The target was a biofilm development regulator of the YmgB/AriR family from Pluralibacter.

Target sequence: MMLSLNNAVKMSEQLNNSGFYSSIADKNLVSYFFNSGSRFEDEKLILGAAVRNILALGRSVTNKNLIVSLLTMLECSSDDVVSADIIRHTLEIVVQYTHDDL

Starting minibinder sequence: SYKEYLMDRLKLLYKIYKKGIGSKEEYKKLLQNVLNEAKAMINMPEEKLKEKIEDIDKPYKEKSPDPYYEYSFEEIKGNKEILKMVKDFIKKYQ

Here is the predicted structure of the unmutated complex.
Amino acid sequence: MMLSLNNAVKMSEQLNNSGFYSSIADKNLVSYFFNSGSRFEDEKLILGAAVRNILALGRSVTNKNLIVSLLTMLECSSDDVVSADIIRHTLEIVVQYTHDDL
Amino acid sequence: SYKEYLMDRLKLLYKIYKKGIGSKEEYKKLLQNVLNEAKAMINMPEEKLKEKIEDIDKPYKEKSPDPYYEYSFEEIKGNKEILKMVKDFIKKYQ
């Protein structure tokens, strides 16, 4: 279940992050990040890490699961304003694309 | 500014909670964590705070339409208005 993270995670942050977008269920979210050019480079890396964490737990990459994962990452980064700001920004985008599921 | 960062973070937590994601107890804890972070930041020794603000600068200076916040030592150091702002939000939206 938590078996997909490997030595290449830190190296793949630059090279393989674009490939994780196919795992994200919300294709409108993917389109927003894909069309952003270089604007959200750090946020894309954070999104990729969240996707990998969800997949390592054997879960589907839904917007709800992304929000939960990103919230956990944000909580763990409270000492680092830069990281927290990037994670918060990523989370804001995902929340904006998340429909109320009532 | 640091106030803007904190306010946007508080509003985001509220929005997530209103979407039914997470428990009320988790939401309350996350709000308190923002307050604790703000307390630590304004009480940080002068040299550590200046170092931390300098570290916030990135090699990538391109800004998104959603602004990266500009932080200043003068805004943050000892500024209890920041704490009042966070406490007021928690009182109103907890």

All structures and binding outcomes described here were predicted computationally rather than measured.

The first round changed binder arginine 9 to leucine, lysine 58 to valine and tyrosine 69 to lysine. In the starting design, the initial reference, Arg9 and Tyr69 lay against target Arg88, with Tyr69 also hydrogen bonding to it and touching target Asp85; Lys58 had no stable contact. With these edits in place, predicted binding was far weaker than for the reference. The variant could not be placed reliably on the target. Disruption around target Arg88 was a plausible cause, although no single edit could be blamed.

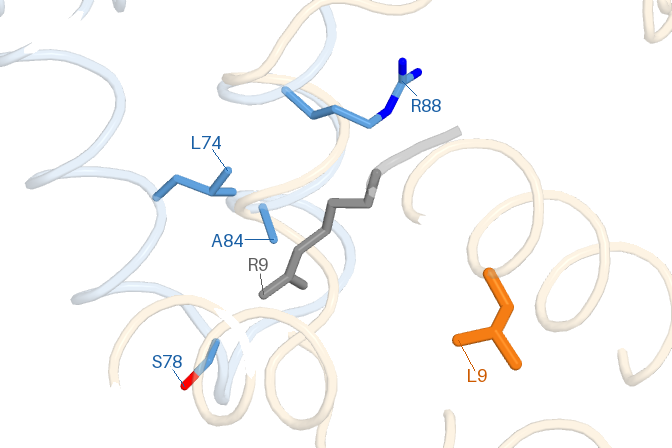
Arginine 9 to leucine, superimposed near target Leu74, Ser78, Ala84 and Arg88, with the old side chain gray, the new one orange and target residues blue. Throughout, dashed lines are the polar contacts of just the one model drawn; only those that persist from model to model count as bonds in the text.

The second round changed binder lysine 52 to threonine and tyrosine 71 to phenylalanine. Lys52, in helix 3, had hydrogen bonded to the backbone of target Asp79, while the loop residue Tyr71 grazed target Val81 and Asp85. The prediction was enhanced binding, and the variant became the reference. Thr52 only brushed target Val81, and Phe71 had no lasting contact. The benefit may have been indirect, since binder Tyr5 gained a hydrogen bond to target Asp85 and binder Glu26 reached target Leu71.

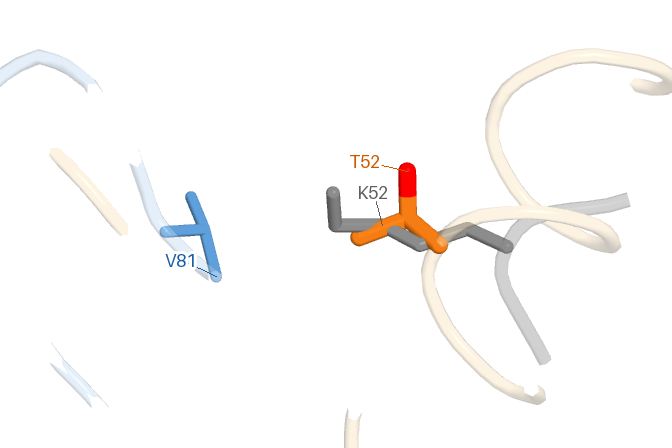
Lysine 52 to threonine, superimposed beside target Val81.

The third round changed binder tyrosine 14 to phenylalanine, isoleucine 21 to glycine and isoleucine 82 to leucine. Only Ile21, in the loop after helix 1, had steadily engaged the target, at Lys64 and Ile67. These edits made for a far worse predicted binder. Gly21 lay only marginally against target Ile67 and Leu71, and the other two positions stayed off the interface, making loss of the branched hydrophobic side chain the likeliest explanation.

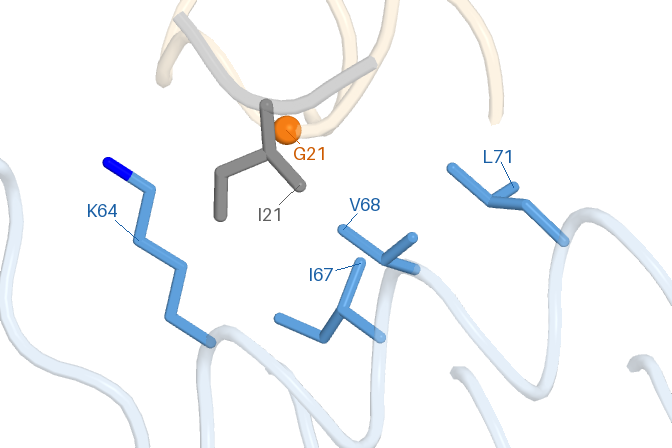
Isoleucine 21 to glycine, with target Lys64, Ile67, Val68 and Leu71.

The fourth round changed binder isoleucine 16 to glycine and lysine 63 to asparagine. Ile16, in helix 1, had nestled among target Ile67, Leu71, Leu91 and Val95, whereas the loop residue Lys63 skimmed target Arg39. Should the binder carry both edits, its affinity was expected to fall sharply. No dependable complex emerged, probably because glycine left this hydrophobic patch without a side chain to cover it.

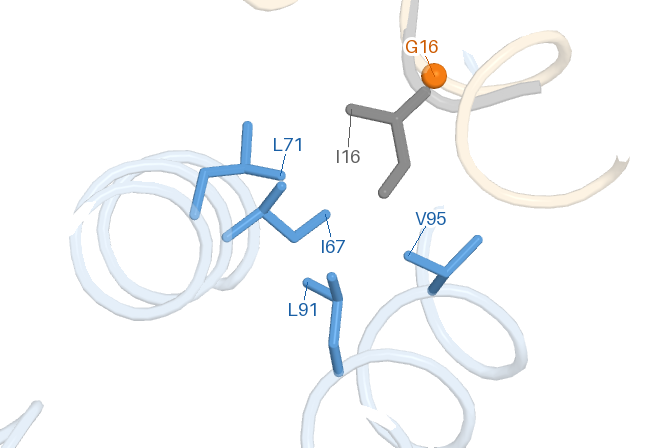
Isoleucine 16 to glycine, superimposed among target Ile67, Leu71, Leu91 and Val95.

The fifth round changed binder leucine 30 to tyrosine and tyrosine 69 to serine. Leu30, in helix 2, had rested on target Leu71, Leu74 and Glu75, and Tyr69 by then only grazed target Arg88. The computed outcome was no real change in binding, and the reference was retained. Tyr30 still met target Leu71 and Glu75, while Ser69 made no consistent contact. The binder shifted, and new helix 1 contacts with target Val81 and Arg88 may have offset those it gave up.

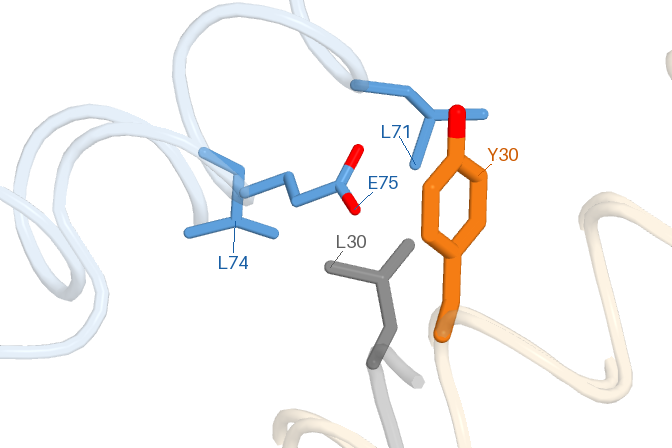
Leucine 30 to tyrosine, with target Leu71, Leu74 and Glu75.

The sixth round changed binder proline 59 to glutamate, in helix 3, and proline 67 to asparagine, in the following loop. Neither proline had a steady target partner. With both edits in place, modelled binding was stronger than for the reference, and both were carried forward. In a shifted pose, Glu59 lay against target Val82 and Asn67 against target His89. These contacts, or the backbone's release from proline constraints, apparently outweighed placing Glu59 near the similarly charged target Asp80.

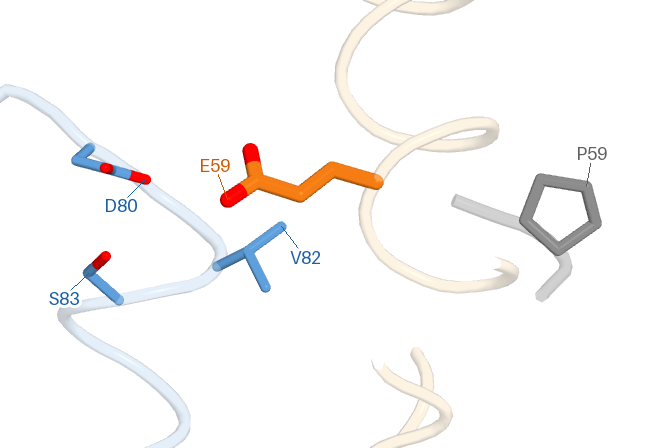
Proline 59 to glutamate, superimposed near target Asp80, Val82 and Ser83.

The seventh round changed binder leucine 30 to isoleucine and isoleucine 56 to lysine. Leu30 had touched target Leu71 and Glu75, and Ile56, in helix 3, target Val81. The prediction was reduced binding. Ile30 kept only the Glu75 contact, while Lys56 reached target Val81 and Val82. Losing hydrophobic contact with Leu71 or setting a charge beside two valines could each have contributed.

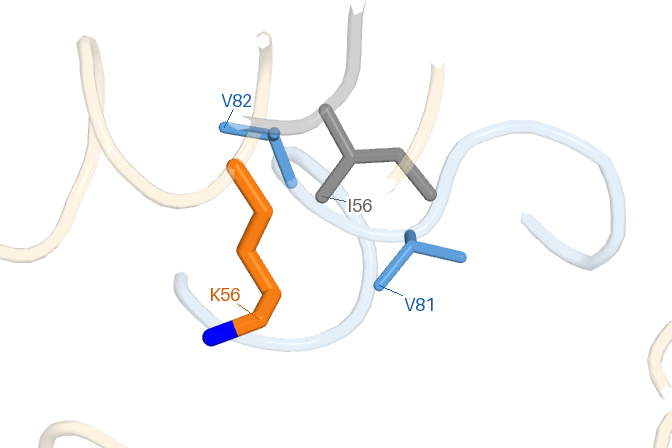
Isoleucine 56 to lysine, with target Val81 and Val82.

The eighth round changed binder isoleucine 16 to phenylalanine and isoleucine 21 to leucine. Ile16 had sat against target Ile67, Leu71 and Val95, and Ile21 against target Lys64 and Ile67. The pair made for a much worse binder in the prediction. No trustworthy bound arrangement was found. Because both replacements were hydrophobic, the result suggested that this surface was sensitive to size and shape as well.

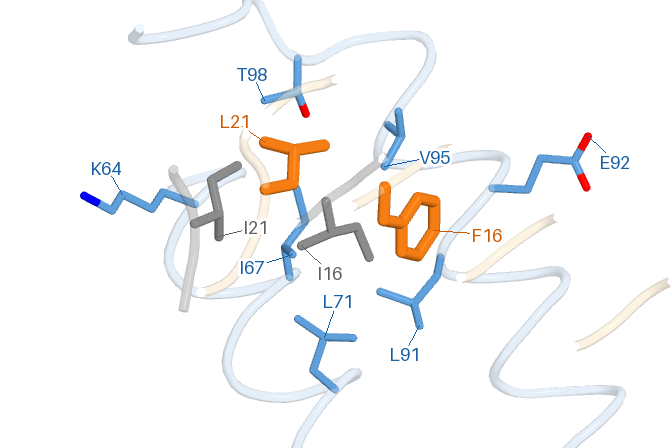
Isoleucine 16 to phenylalanine and isoleucine 21 to leucine, with target residues including Lys64, Ile67, Leu71 and Val95.

The ninth round changed binder leucine 13 to tyrosine and phenylalanine 71 to methionine. Leu13, in helix 1, had lightly touched target Leu71 and Leu74, and Phe71 had by then settled on target Val81. Were the binder to carry these edits, its affinity was predicted to fall. Tyr13 pressed against target Leu74 and Arg88, but Met71 lost hold of Val81. Binder Arg9 also left target Leu74 for the positively charged Arg88, so repulsion may have compounded the lost aromatic contact.

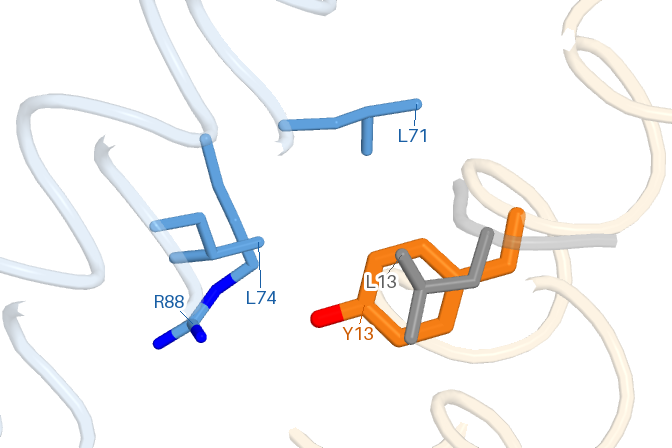
Leucine 13 to tyrosine, with target Leu71, Leu74 and Arg88.

The tenth round changed binder leucine 12 to tyrosine, isoleucine 16 to phenylalanine and leucine 30 to valine. On the target, Leu12 had contacted Arg88, Leu91 and Glu92; Ile16 had covered Ile67, Leu71 and Val95; and Leu30 had met Leu71 and Glu75. The predicted outcome was a large loss of binding. As with the earlier Phe16 variant, the binder's placement was uncertain. Aromatic rings may have overcrowded the helix 1 face, though the shorter Val30 could also have mattered.

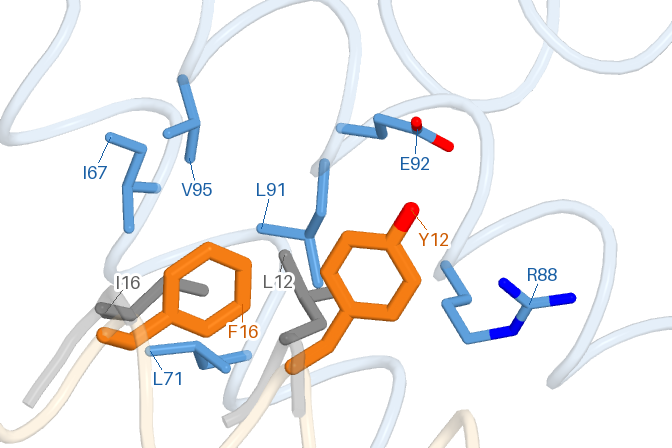
Isoleucine 16 to phenylalanine and leucine 12 to tyrosine, with target Ile67, Leu71, Arg88, Leu91, Glu92 and Val95.

The eleventh round changed binder leucine 12 to histidine and aspartate 66 to tryptophan. Leu12 had lain against target Arg88, Leu91 and Glu92, while the loop residue Asp66 formed a salt bridge with target Arg39 and touched target Phe40 and His89. With these edits in place, computed binding was far weaker than for the reference. His12 no longer met Arg88, and Trp66 gave up the salt bridge and His89. A polar ring probably suited target Leu91 poorly, but its effect could not be separated from that of the bulky tryptophan.

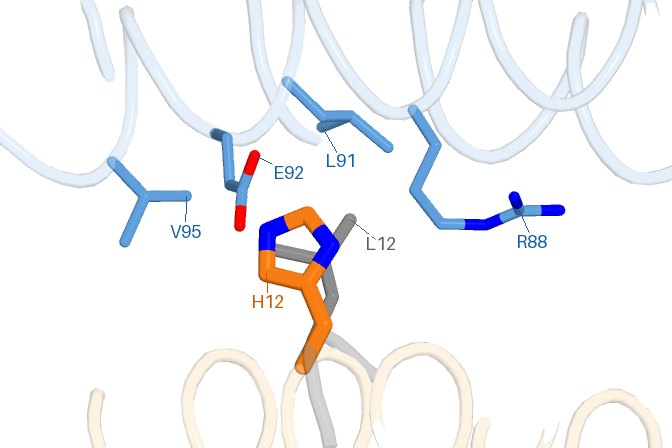
Leucine 12 to histidine, with target Arg88, Leu91, Glu92 and Val95.

The twelfth round changed binder arginine 9 to lysine, lysine 63 to valine and aspartate 66 to lysine. Arg9 had rested on target Leu74, Lys63 had brushed target Asp42, Val82 and Ile86, and Asp66 had paired with target Arg39. The prediction was enhanced binding, and this variant became the reference. Val63 settled against target Asp42, while both new lysines made only glancing contacts. In helix 2, binder Asn33 gained a hydrogen bond to target Glu75 and binder Glu37 reached target Ser78. These gains may have accounted for the improvement, and the salt bridge appeared dispensable in this combination.

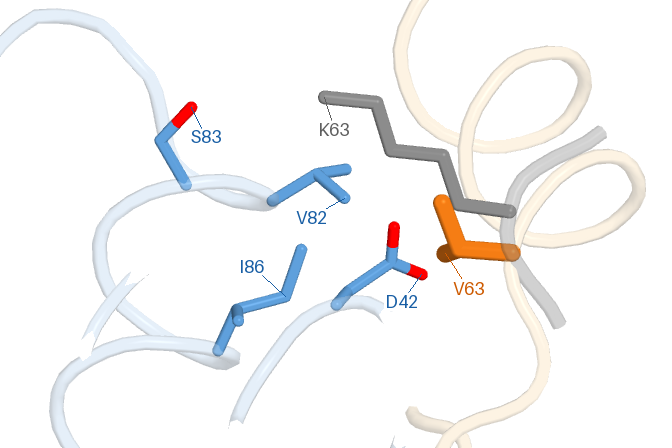
Lysine 63 to valine, with target Asp42, Val82, Ser83 and Ile86.

The thirteenth round changed binder leucine 30 to lysine and isoleucine 56 to leucine. Leu30 had spanned target Leu71 and Glu75, and Ile56 had abutted target Val81. The edits made for a worse predicted binder. Leu56 preserved its contact, but Lys30 retained only Leu71, and neighboring binder Lys29 lost its salt bridge to target Glu75. A loosened hold on that glutamate was a possible cause, despite the added positive charge.

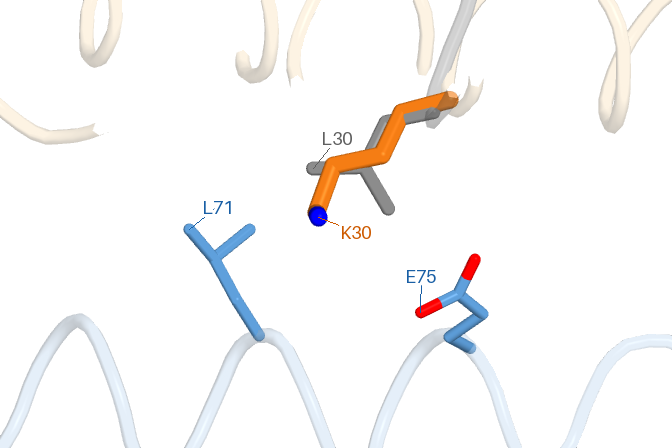
Leucine 30 to lysine, with target Leu71 and Glu75.

The fourteenth round changed binder isoleucine 56 to methionine and glutamate 59 to valine. The old residues had touched target Val81 and Val82, respectively, with Glu59 close to target Asp80. Should the binder carry this pair, its affinity was expected to fall. Both target valines remained engaged and the like-charge pairing disappeared, so these contacts did not explain the result. Valine's low helix propensity, or the lost contact between binder Val63 and target Asp42, may have played a part.

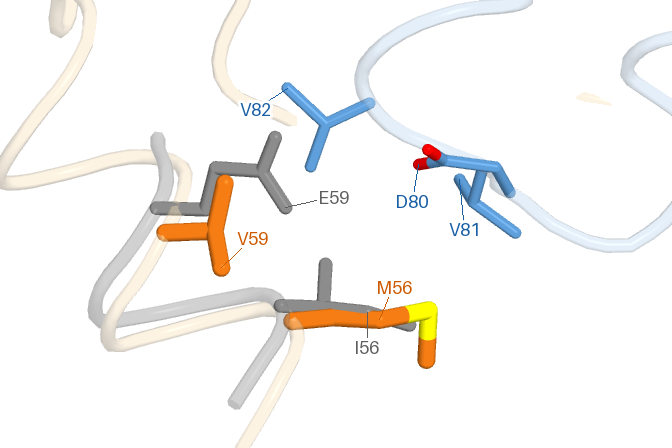
Glutamate 59 to valine and isoleucine 56 to methionine, with target Asp80, Val81 and Val82.

The fifteenth round changed binder methionine 41 to leucine and valine 63 to asparagine. Met41, in helix 2, had grazed target Val81, and Val63 had leaned on target Asp42. The modelled outcome was a loss of binding. Leu41 had no stable partner, and Asn63 only skimmed target Asp42, Val82 and Ile86. Binder Asn33 and Glu37 also lost their contacts with target Glu75 and Ser78, suggesting a looser fit of both loop and helix.

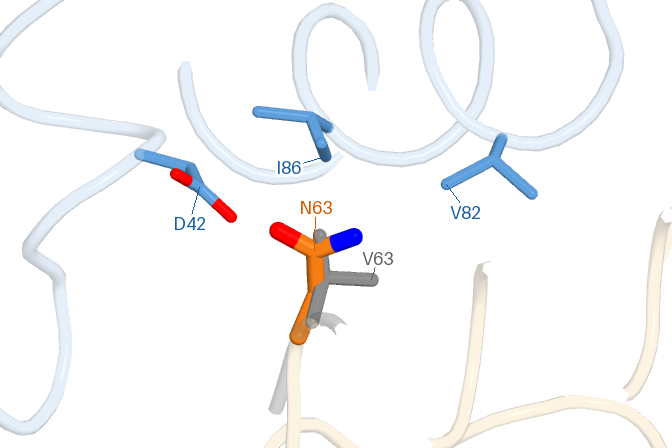
Valine 63 to asparagine, with target Asp42, Val82 and Ile86.

The sixteenth round changed binder serine 64 to valine and tyrosine 69 to tryptophan. Ser64 had lightly touched target Arg39 and Asp42, while Tyr69 lay on target Asp85 and hydrogen bonded to target Arg88. With these loop edits in place, predicted binding was about the same as for the reference, which was retained. Val64 remained peripheral, and Trp69 hydrogen bonded to Asp85 instead. A new salt bridge from binder Asp8 to target Arg88 may have compensated for the bond lost there.

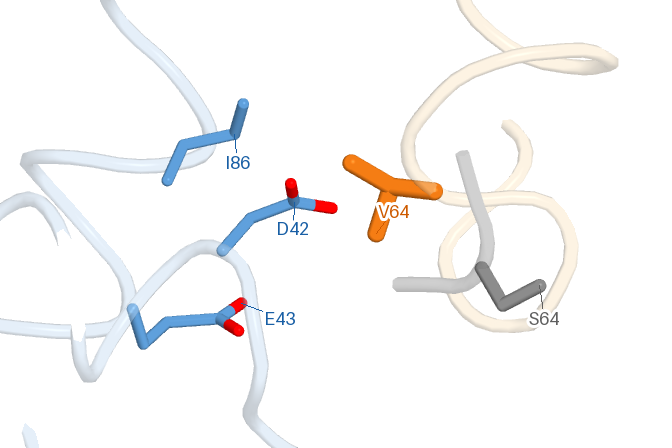
Serine 64 to valine, with target Asp42, Glu43 and Ile86.

The best design overall came from the twelfth round and was predicted to bind far better than the start. It carried Thr52 and Phe71 from the second round, Glu59 and Asn67 from the sixth, and Lys9, Val63 and Lys66 from the twelfth.

Its sequence was: SYKEYLMDKLKLLYKIYKKGIGSKEEYKKLLQNVLNEAKAMINMPEEKLKETIEDIDKEYKEVSPKNYYEFSFEEIKGNKEILKMVKDFIKKYQ

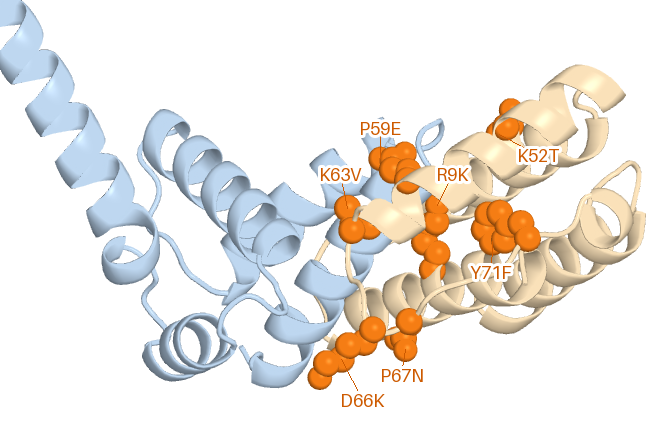
The whole final complex, with the target pale blue, the binder pale orange and side chains that differ from the start as orange spheres.

Taken together, the predictions favored aliphatic side chains at binder Leu12, Ile16 and Ile21, covering the patch formed by target Ile67, Leu71, Leu91 and Val95. Binder position 30 did best when it spanned target Leu71 and Glu75, as leucine and tyrosine did. In the confidently modelled final complex, polar contacts bordered this core: binder Lys15, Lys19 and Lys29 formed salt bridges with target Glu92, Asp100 and Glu75, respectively, and binder Tyr60 and Tyr69 hydrogen bonded to target Asp85 and Arg88. Around target Val81 and Val82, the favored combination was binder Ile56, Phe71 and a helix-compatible Glu59, with a compact Val63 against target Asp42.

Because edits always came in groups, these preferences remained inferences. The predictions weighed most heavily against variants with glycine at binder position 16 or 21, or a ring at position 12 or 16. They also disfavored every variant that replaced Ile56, even conservatively, while leaving more latitude at loop positions 64 and 69.